# A nanobody against holo-[acyl-carrier-protein] synthase

A methionine lies on a helix of bacterial holo-[acyl-carrier-protein] synthase, a hydrophobic side chain in a neighbourhood crowded with arginines and glutamates. It belongs to the largely helical site that our nanobody is designed to recognize.

Target sequence: MIVGLGIDLAEVPRIRASMERYGERFLARIYTEAERRYCATKRYPEQNLAARFAAKEAAAKALGTGISRGVGWQDLEVQRTPGRPPQMVLHGRARVLADALGVARISLSVTHTDAYATAVVIFEGMAP

Starting nanobody: EVQLVESGGGLVQAGGSLRLSCVASGILVRDHVIAWYRQPPGNERDWVATIWGEFTMYADSVKGRFTVSRDNAKNTLYLQMNSLEPEDTATYYCWDVDTNIWGQGTLVTVSS

Here is the predicted structure of the unmutated complex.
Amino acid sequence: MIVGLGIDLAEVPRIRASMERYGERFLARIYTEAERRYCATKRYPEQNLAARFAAKEAAAKALGTGISRGVGWQDLEVQRTPGRPPQMVLHGRARVLADALGVARISLSVTHTDAYATAVVIFEGMAP
Amino acid sequence: EVQLVESGGGLVQAGGSLRLSCVASGILVRDHVIAWYRQPPGNERDWVATIWGEFTMYADSVKGRFTVSRDNAKNTLYLQMNSLEPEDTATYYCWDVDTNIWGQGTLVTVSS
Repeated sequence: MIVGLGIDLAEVPRIRASMERYGERFLARIYTEAERRYCATKRYPEQNLAARFAAKEAAAKALGTGISRGVGWQDLEVQRTPGRPPQMVLHGRARVLADALGVARISLSVTHTDAYATAVVIFEGMAP
Repeated sequence: EVQLVESGGGLVQAGGSLRLSCVASGILVRDHVIAWYRQPPGNERDWVATIWGEFTMYADSVKGRFTVSRDNAKNTLYLQMNSLEPEDTATYYCWDVDTNIWGQGTLVTVSS
């Protein structure tokens, strides 16, 4: 049973503008080291950063809180294992809230172009 | 032919500073995504920092102590390492993400 759903669209130029304005502080506030490490190995770091930004927003929408009420950006981590699709992993307050909603599985899909990144997050409970 | 050559490694006391250089040929460093990695003795290469365009990202273990910079006229990247610790002992490499070319590395040893 679906217990949460979120979608988000991020504009790559807006991610770039935030990096230009705030520099490393923006990156360190939003992204975990693992996320920065992954994006730092890509030919298009901004596109990959935008995809993770959209994924975090989508996960926050699926929780029903947004990035608020103790849910921080780094609590909504996109993990990547080579050869496998990206996965949404919840930490801290986000994990607590997901457990309270009965979330048993989290599905994440992302795609991006040079201009946009979008992500969908689905929270599922146990089968009926 | 793309080549990256690191230099500036050596022995330094804990708390000291060192500047590494990565001289590139066959590419323009301003147009590429280029990273510093390090390989501690007996361990795998580990990410240190990346520079592309006007942006930088750093591993948490070096943030605040290490700074990456670029001199486009010399086609060279620098890694300024301050407040060095014995745990920073490693061979340091630069890596061009776009071409997947690595330098040969420069050894940094931090003594107590």

Every structure and outcome here comes from a computed prediction of the interface, not from a laboratory measurement. Residues are numbered sequentially along each chain, without an antibody numbering scheme. All substitutions are in the binder, and each variant is compared with its parent, the best design up to that point.

## 1. F55V

Applied to this binder, F55V is predicted to be strongly detrimental to binding. In the parent, the CDR2 ring of F55 lies against target R16, M19 and E20. The variant has no reliable pose, perhaps because valine is too short to cover the methionine and its neighbours.

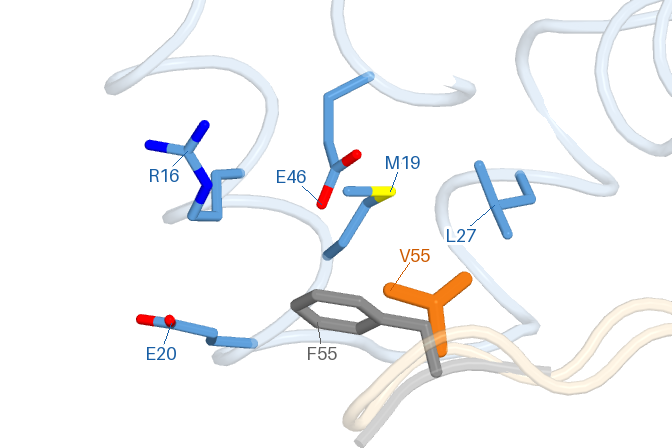
F55V overlaid on the parent's pose near target R16, M19 and E20, with the old side chain gray, the new one orange and target residues blue. These views use one predicted model apiece and draw its polar contacts as dashes; the text follows the consensus of the predictions, so the two can differ.

## 2. V97Y

The binder with V97Y is a far weaker predicted hit than the parent. V97, in CDR3, rests on target T41 and K42, where a helix gives way to a loop. With tyrosine the binder cannot be placed confidently, so the ring may be too bulky here.

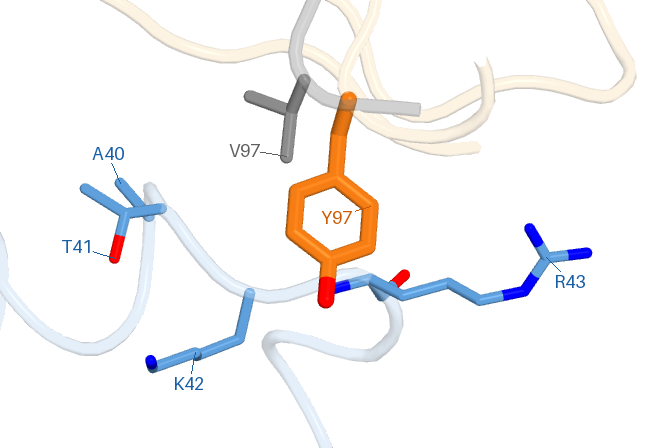
V97Y beside target A40, T41, K42 and R43.

## 3. A59Y

Variant A59Y behaves in the model as a badly compromised binder. A59, in CDR2, only grazes target E33, so there is little direct contact to lose. No dependable complex emerges, which might reflect crowding by the much larger side chain.

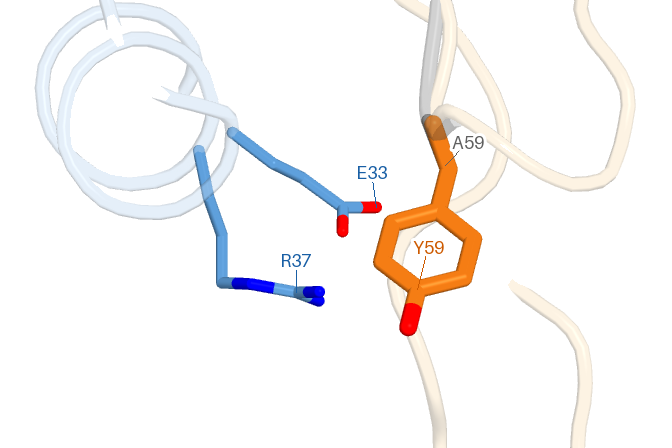
A59Y superimposed on the parent's pose, with target E33 and R37.

## 4. D98F

For D98F against the parent, the predicted advantage goes to the parent by a wide margin. D98, in CDR3, lies against target R43 and makes a backbone hydrogen bond with it. Phenylalanine removes a negative charge beside that arginine, a plausible reason why the pose becomes uncertain.

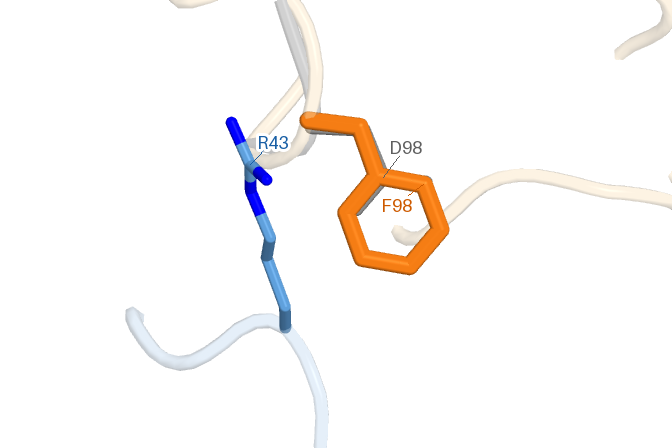
D98F in the parent's pose, next to target R43.

## 5. F55M+M57Y

The binder carrying F55M+M57Y greatly underperforms the parent in predicted binding. Both positions are in CDR2, where F55 covers target M19 and M57 reaches target L27, R36 and A40. One ring is removed and another introduced, and we cannot tell which change costs the binder its well-defined pose.

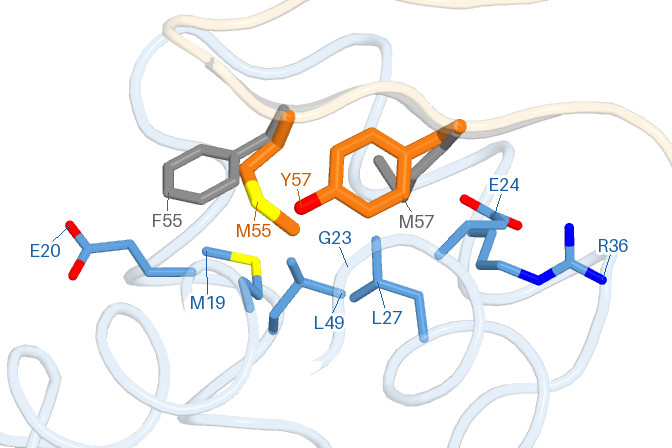
F55M+M57Y overlaid on the parent's pose, among target M19, E20, L27 and R36.

## 6. W52H+M57H

Following W52H+M57H, the modelled complex shows severely impaired binding. W52, in CDR2, contacts target M19, P45, E46 and L49 and hydrogen-bonds to E46. Histidine is more polar than either residue it replaces, and the lack of a credible pose may reflect poorer hydrophobic packing at either position or both.

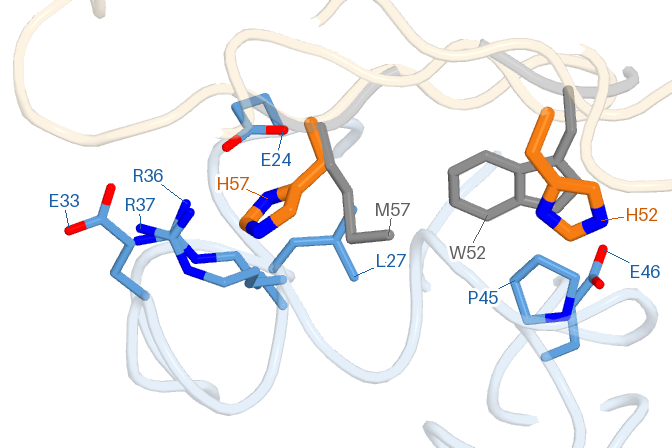
W52H+M57H placed on the parent's pose, with target L27, R36, P45 and E46.

## 7. T50D

T50D is predicted to be very harmful to binding. T50, in CDR2, sits against target A40, whose methyl group offers nothing to compensate a charge. Burying a carboxylate there is probably costly, and no convincing complex is found.

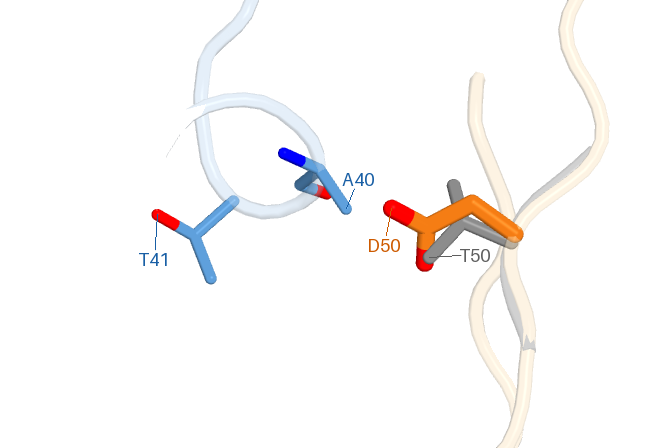
T50D superimposed on the parent's pose, facing target A40 and T41.

## 8. V33Q+M57W

With V33Q+M57W, the binder is a much weaker predicted hit. V33, in CDR1, touches target R43 and P45, while M57 lies between target L27 and A40. Both replacements are larger and either might crowd the interface, but the pose is too uncertain to show this.

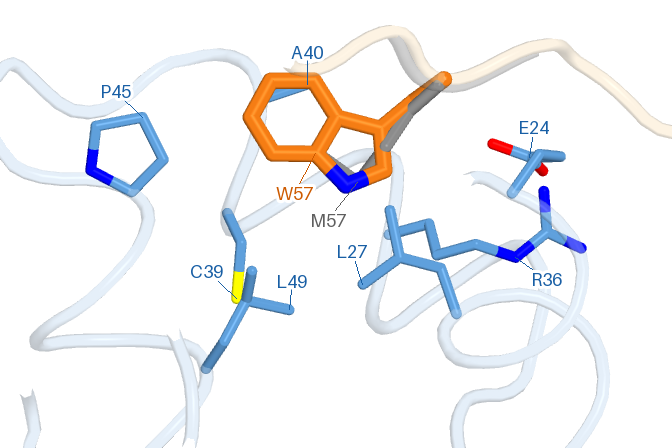
M57W overlaid on the parent's pose, near target L27, R36, A40 and L49.

## 9. F55Y

Variant F55Y behaves as a seriously compromised binder in the prediction. Tyrosine keeps the ring that meets target R16, M19 and E20 and adds only a hydroxyl. Yet no trustworthy pose results, and the parent's contacts do not explain why.

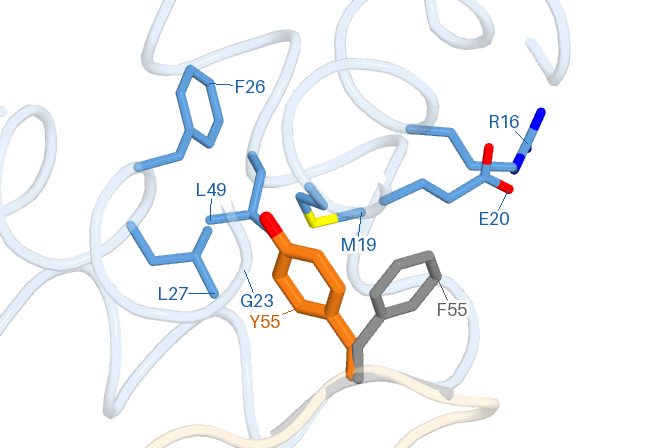
F55Y in the parent's pose, with target R16, M19, E20 and L27.

## 10. T56R

Between T56R and the parent, predicted binding heavily favors the parent. T56, in CDR2, merely brushes target E24 and L27. An arginine could in principle pair with that glutamate, but the variant finds no settled position on the target, and the contacts give no clear reason.

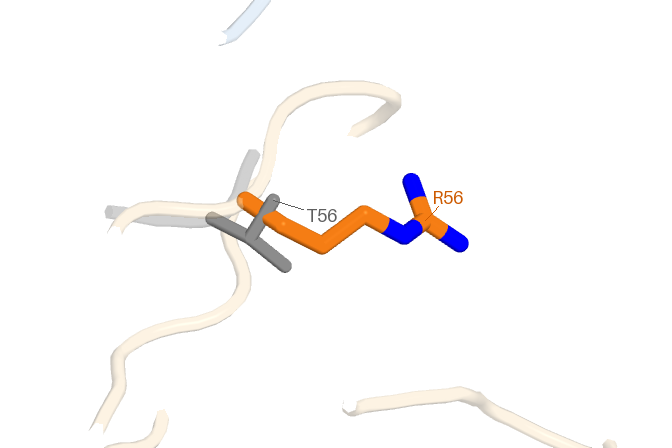
T56R, with no target residue close enough to be drawn.

## 11. W95Y

The binder carrying W95Y outperforms the parent in predicted binding. W95, in CDR3, leans on target T41, whereas Y95 makes no lasting contact. Elsewhere, binder T50 gains a hydrogen bond to the backbone of target A40, and binder W52 loses touch with target L49. The benefit may therefore come indirectly, from a shift in how the binder sits. This variant becomes the parent.

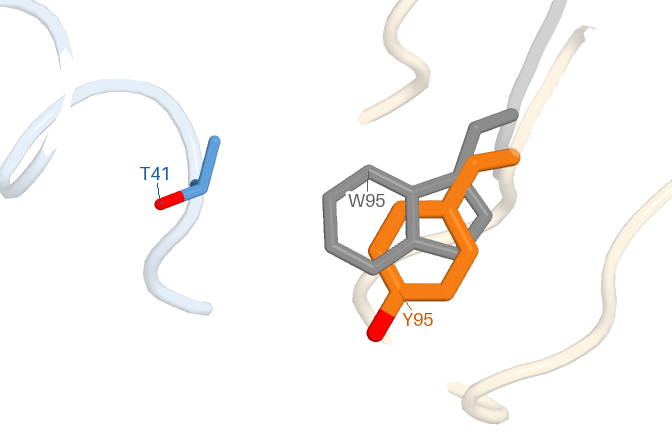
W95Y beside target T41.

## 12. W52F

After W52F, modelled binding is greatly impaired. In this parent, W52 contacts target M19, P45 and E46 and hydrogen-bonds to E46. Phenylalanine is smaller and lacks the indole NH, and the pose is no longer reliable. Reduced surface, the missing donor or both could be responsible.

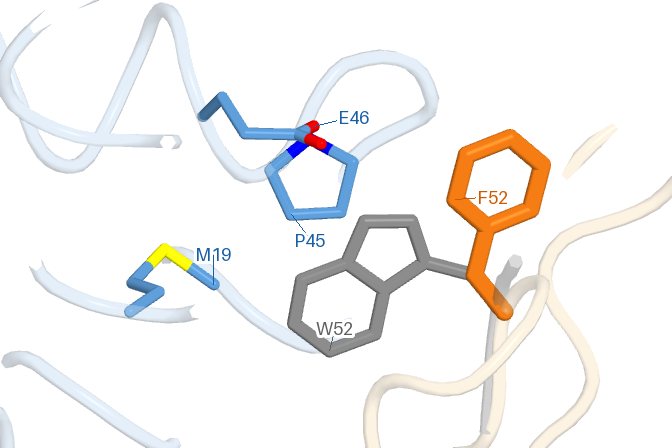
W52F overlaid on the parent's pose, with target M19, P45 and E46.

## 13. E54K

Applied to this parent, E54K is predicted to benefit binding. E54, in CDR2, has no persistent partner, but K54 lies along target E20 and forms a salt bridge with it. Reversing the charge next to an acidic residue probably explains the gain, and the substitution is carried forward.

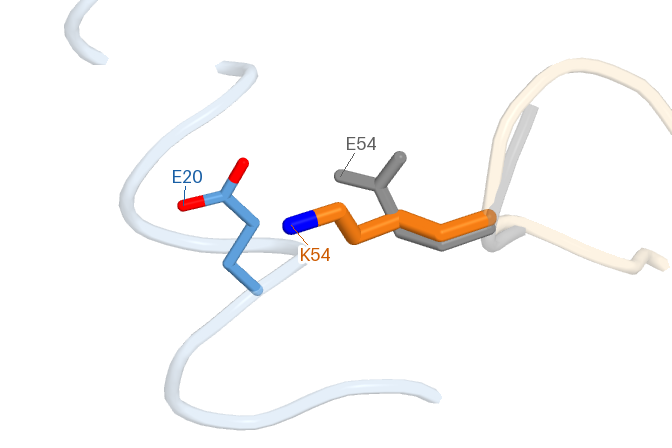
E54K next to target E20.

## 14. V33T+Y95W

The binder with V33T+Y95W is a stronger predicted hit than the parent. Here V33 touches only target P45. Threonine, of similar shape, keeps that contact, reaches target R43 and hydrogen-bonds to its backbone. The restored W95 again meets target T41.

Binder M57 also gains contact with target C39, and binder D98 with target R43. Binder Y37 and W47 lose target T41, and binder W52 no longer packs against target E46. The new hydrogen bond is an attractive explanation, but neither substitution is tested alone on this parent. Both are kept.

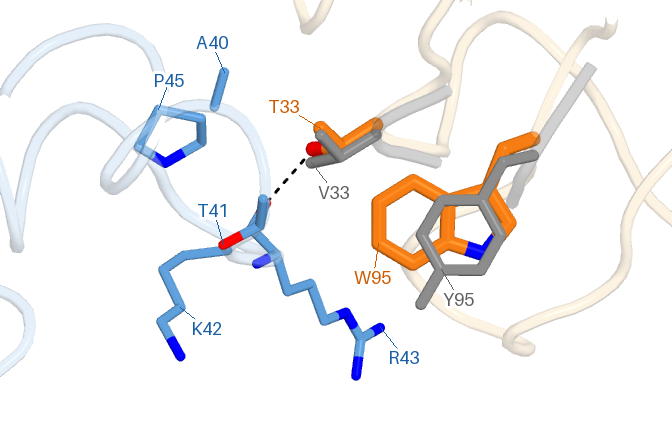
V33T+Y95W with target T41, K42, R43 and P45.

## 15. M57A

Variant M57A behaves in the model as a heavily compromised binder. M57 nestles among target L27, R36, C39, A40 and L49, while alanine only skims target E24, L27 and A40. Farther away, binder T33 loses its packing against target R43 and P45, and binder D46 loses its salt bridge to target R37. The methionine thus seems to help seat the whole interface.

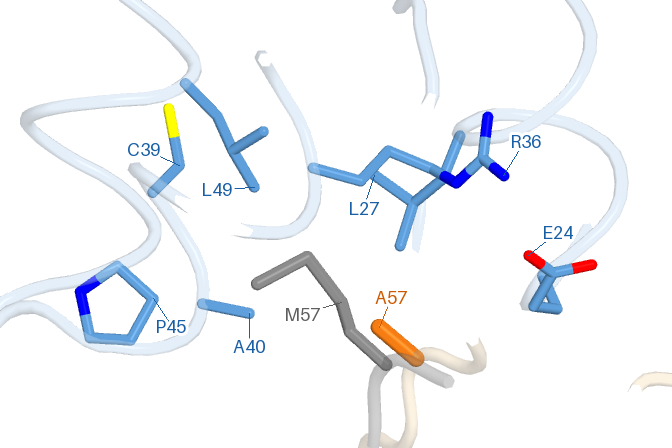
M57A among target L27, R36, C39, A40 and L49.

## 16. F55Y

F55Y against the current parent is roughly a tie in predicted binding, so the parent stays. Y55 preserves the contacts with target R16, M19 and E20 and adds a hydrogen bond to E20, with no evident gain. The same substitution fared far worse in the starting design, which lacks T33 and K54. Tolerance for the hydroxyl apparently depends on the rest of the interface.

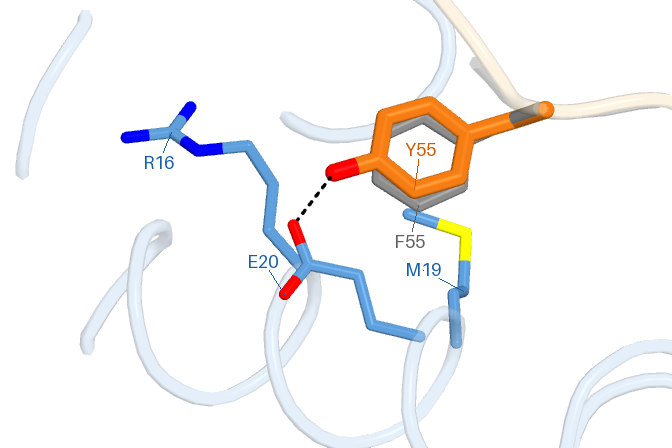
F55Y against target R16, M19 and E20.

## The resulting design

The best design is variant 14, which differs from the start by V33T+E54K, position 95 having returned to tryptophan. Its interface is modelled with confidence, and its predicted binding is far better than that of the starting nanobody.

Final sequence: EVQLVESGGGLVQAGGSLRLSCVASGILVRDHTIAWYRQPPGNERDWVATIWGKFTMYADSVKGRFTVSRDNAKNTLYLQMNSLEPEDTATYYCWDVDTNIWGQGTLVTVSS

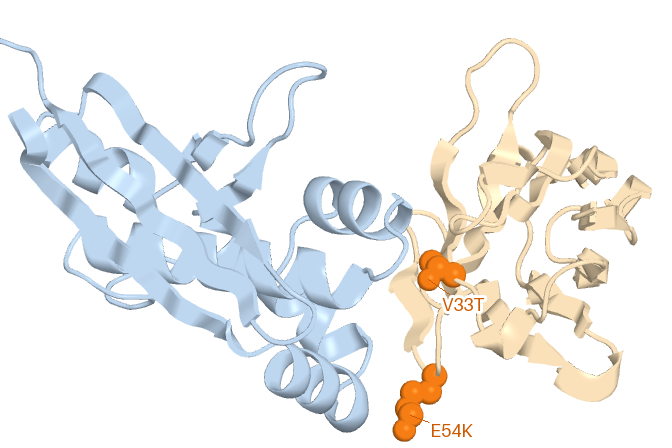
The final complex, with the target pale blue, the binder pale orange and the side chains that differ from the start as orange spheres.

## What this target wants

The predictions favor a hydrophobic centre supplied by CDR2. Binder position 52 prefers tryptophan, covering target M19 and P45 and hydrogen-bonding to target E46. Position 55 prefers an aromatic ring over target M19, with tyrosine tolerated only in the improved background. Position 57 is best served by methionine reaching toward target L27 and L49. Alanine fares poorly there, as do rings, although those were tried only alongside other substitutions.

Around this centre, the models favor matched polar groups. Binder K54 pairs with target E20 and binder D98 with target R43, while binder T33 and T50 hydrogen-bond to the target backbone at R43 and A40. The framework, never varied, adds packing from W47 and salt bridges from D46, D60 and K63 to target R37, R36 and E24, respectively. At binder position 95, both tryptophan and tyrosine appear in improved designs.

The predictions argue against shrinking binder residues 52, 55 or 57, placing aspartate at 50, or replacing D98 with phenylalanine. They also disfavor tyrosine at 59 or 97 and arginine at 56. Those last five substitutions were tried only in the starting design, and F55Y shows that a verdict can change with the parent.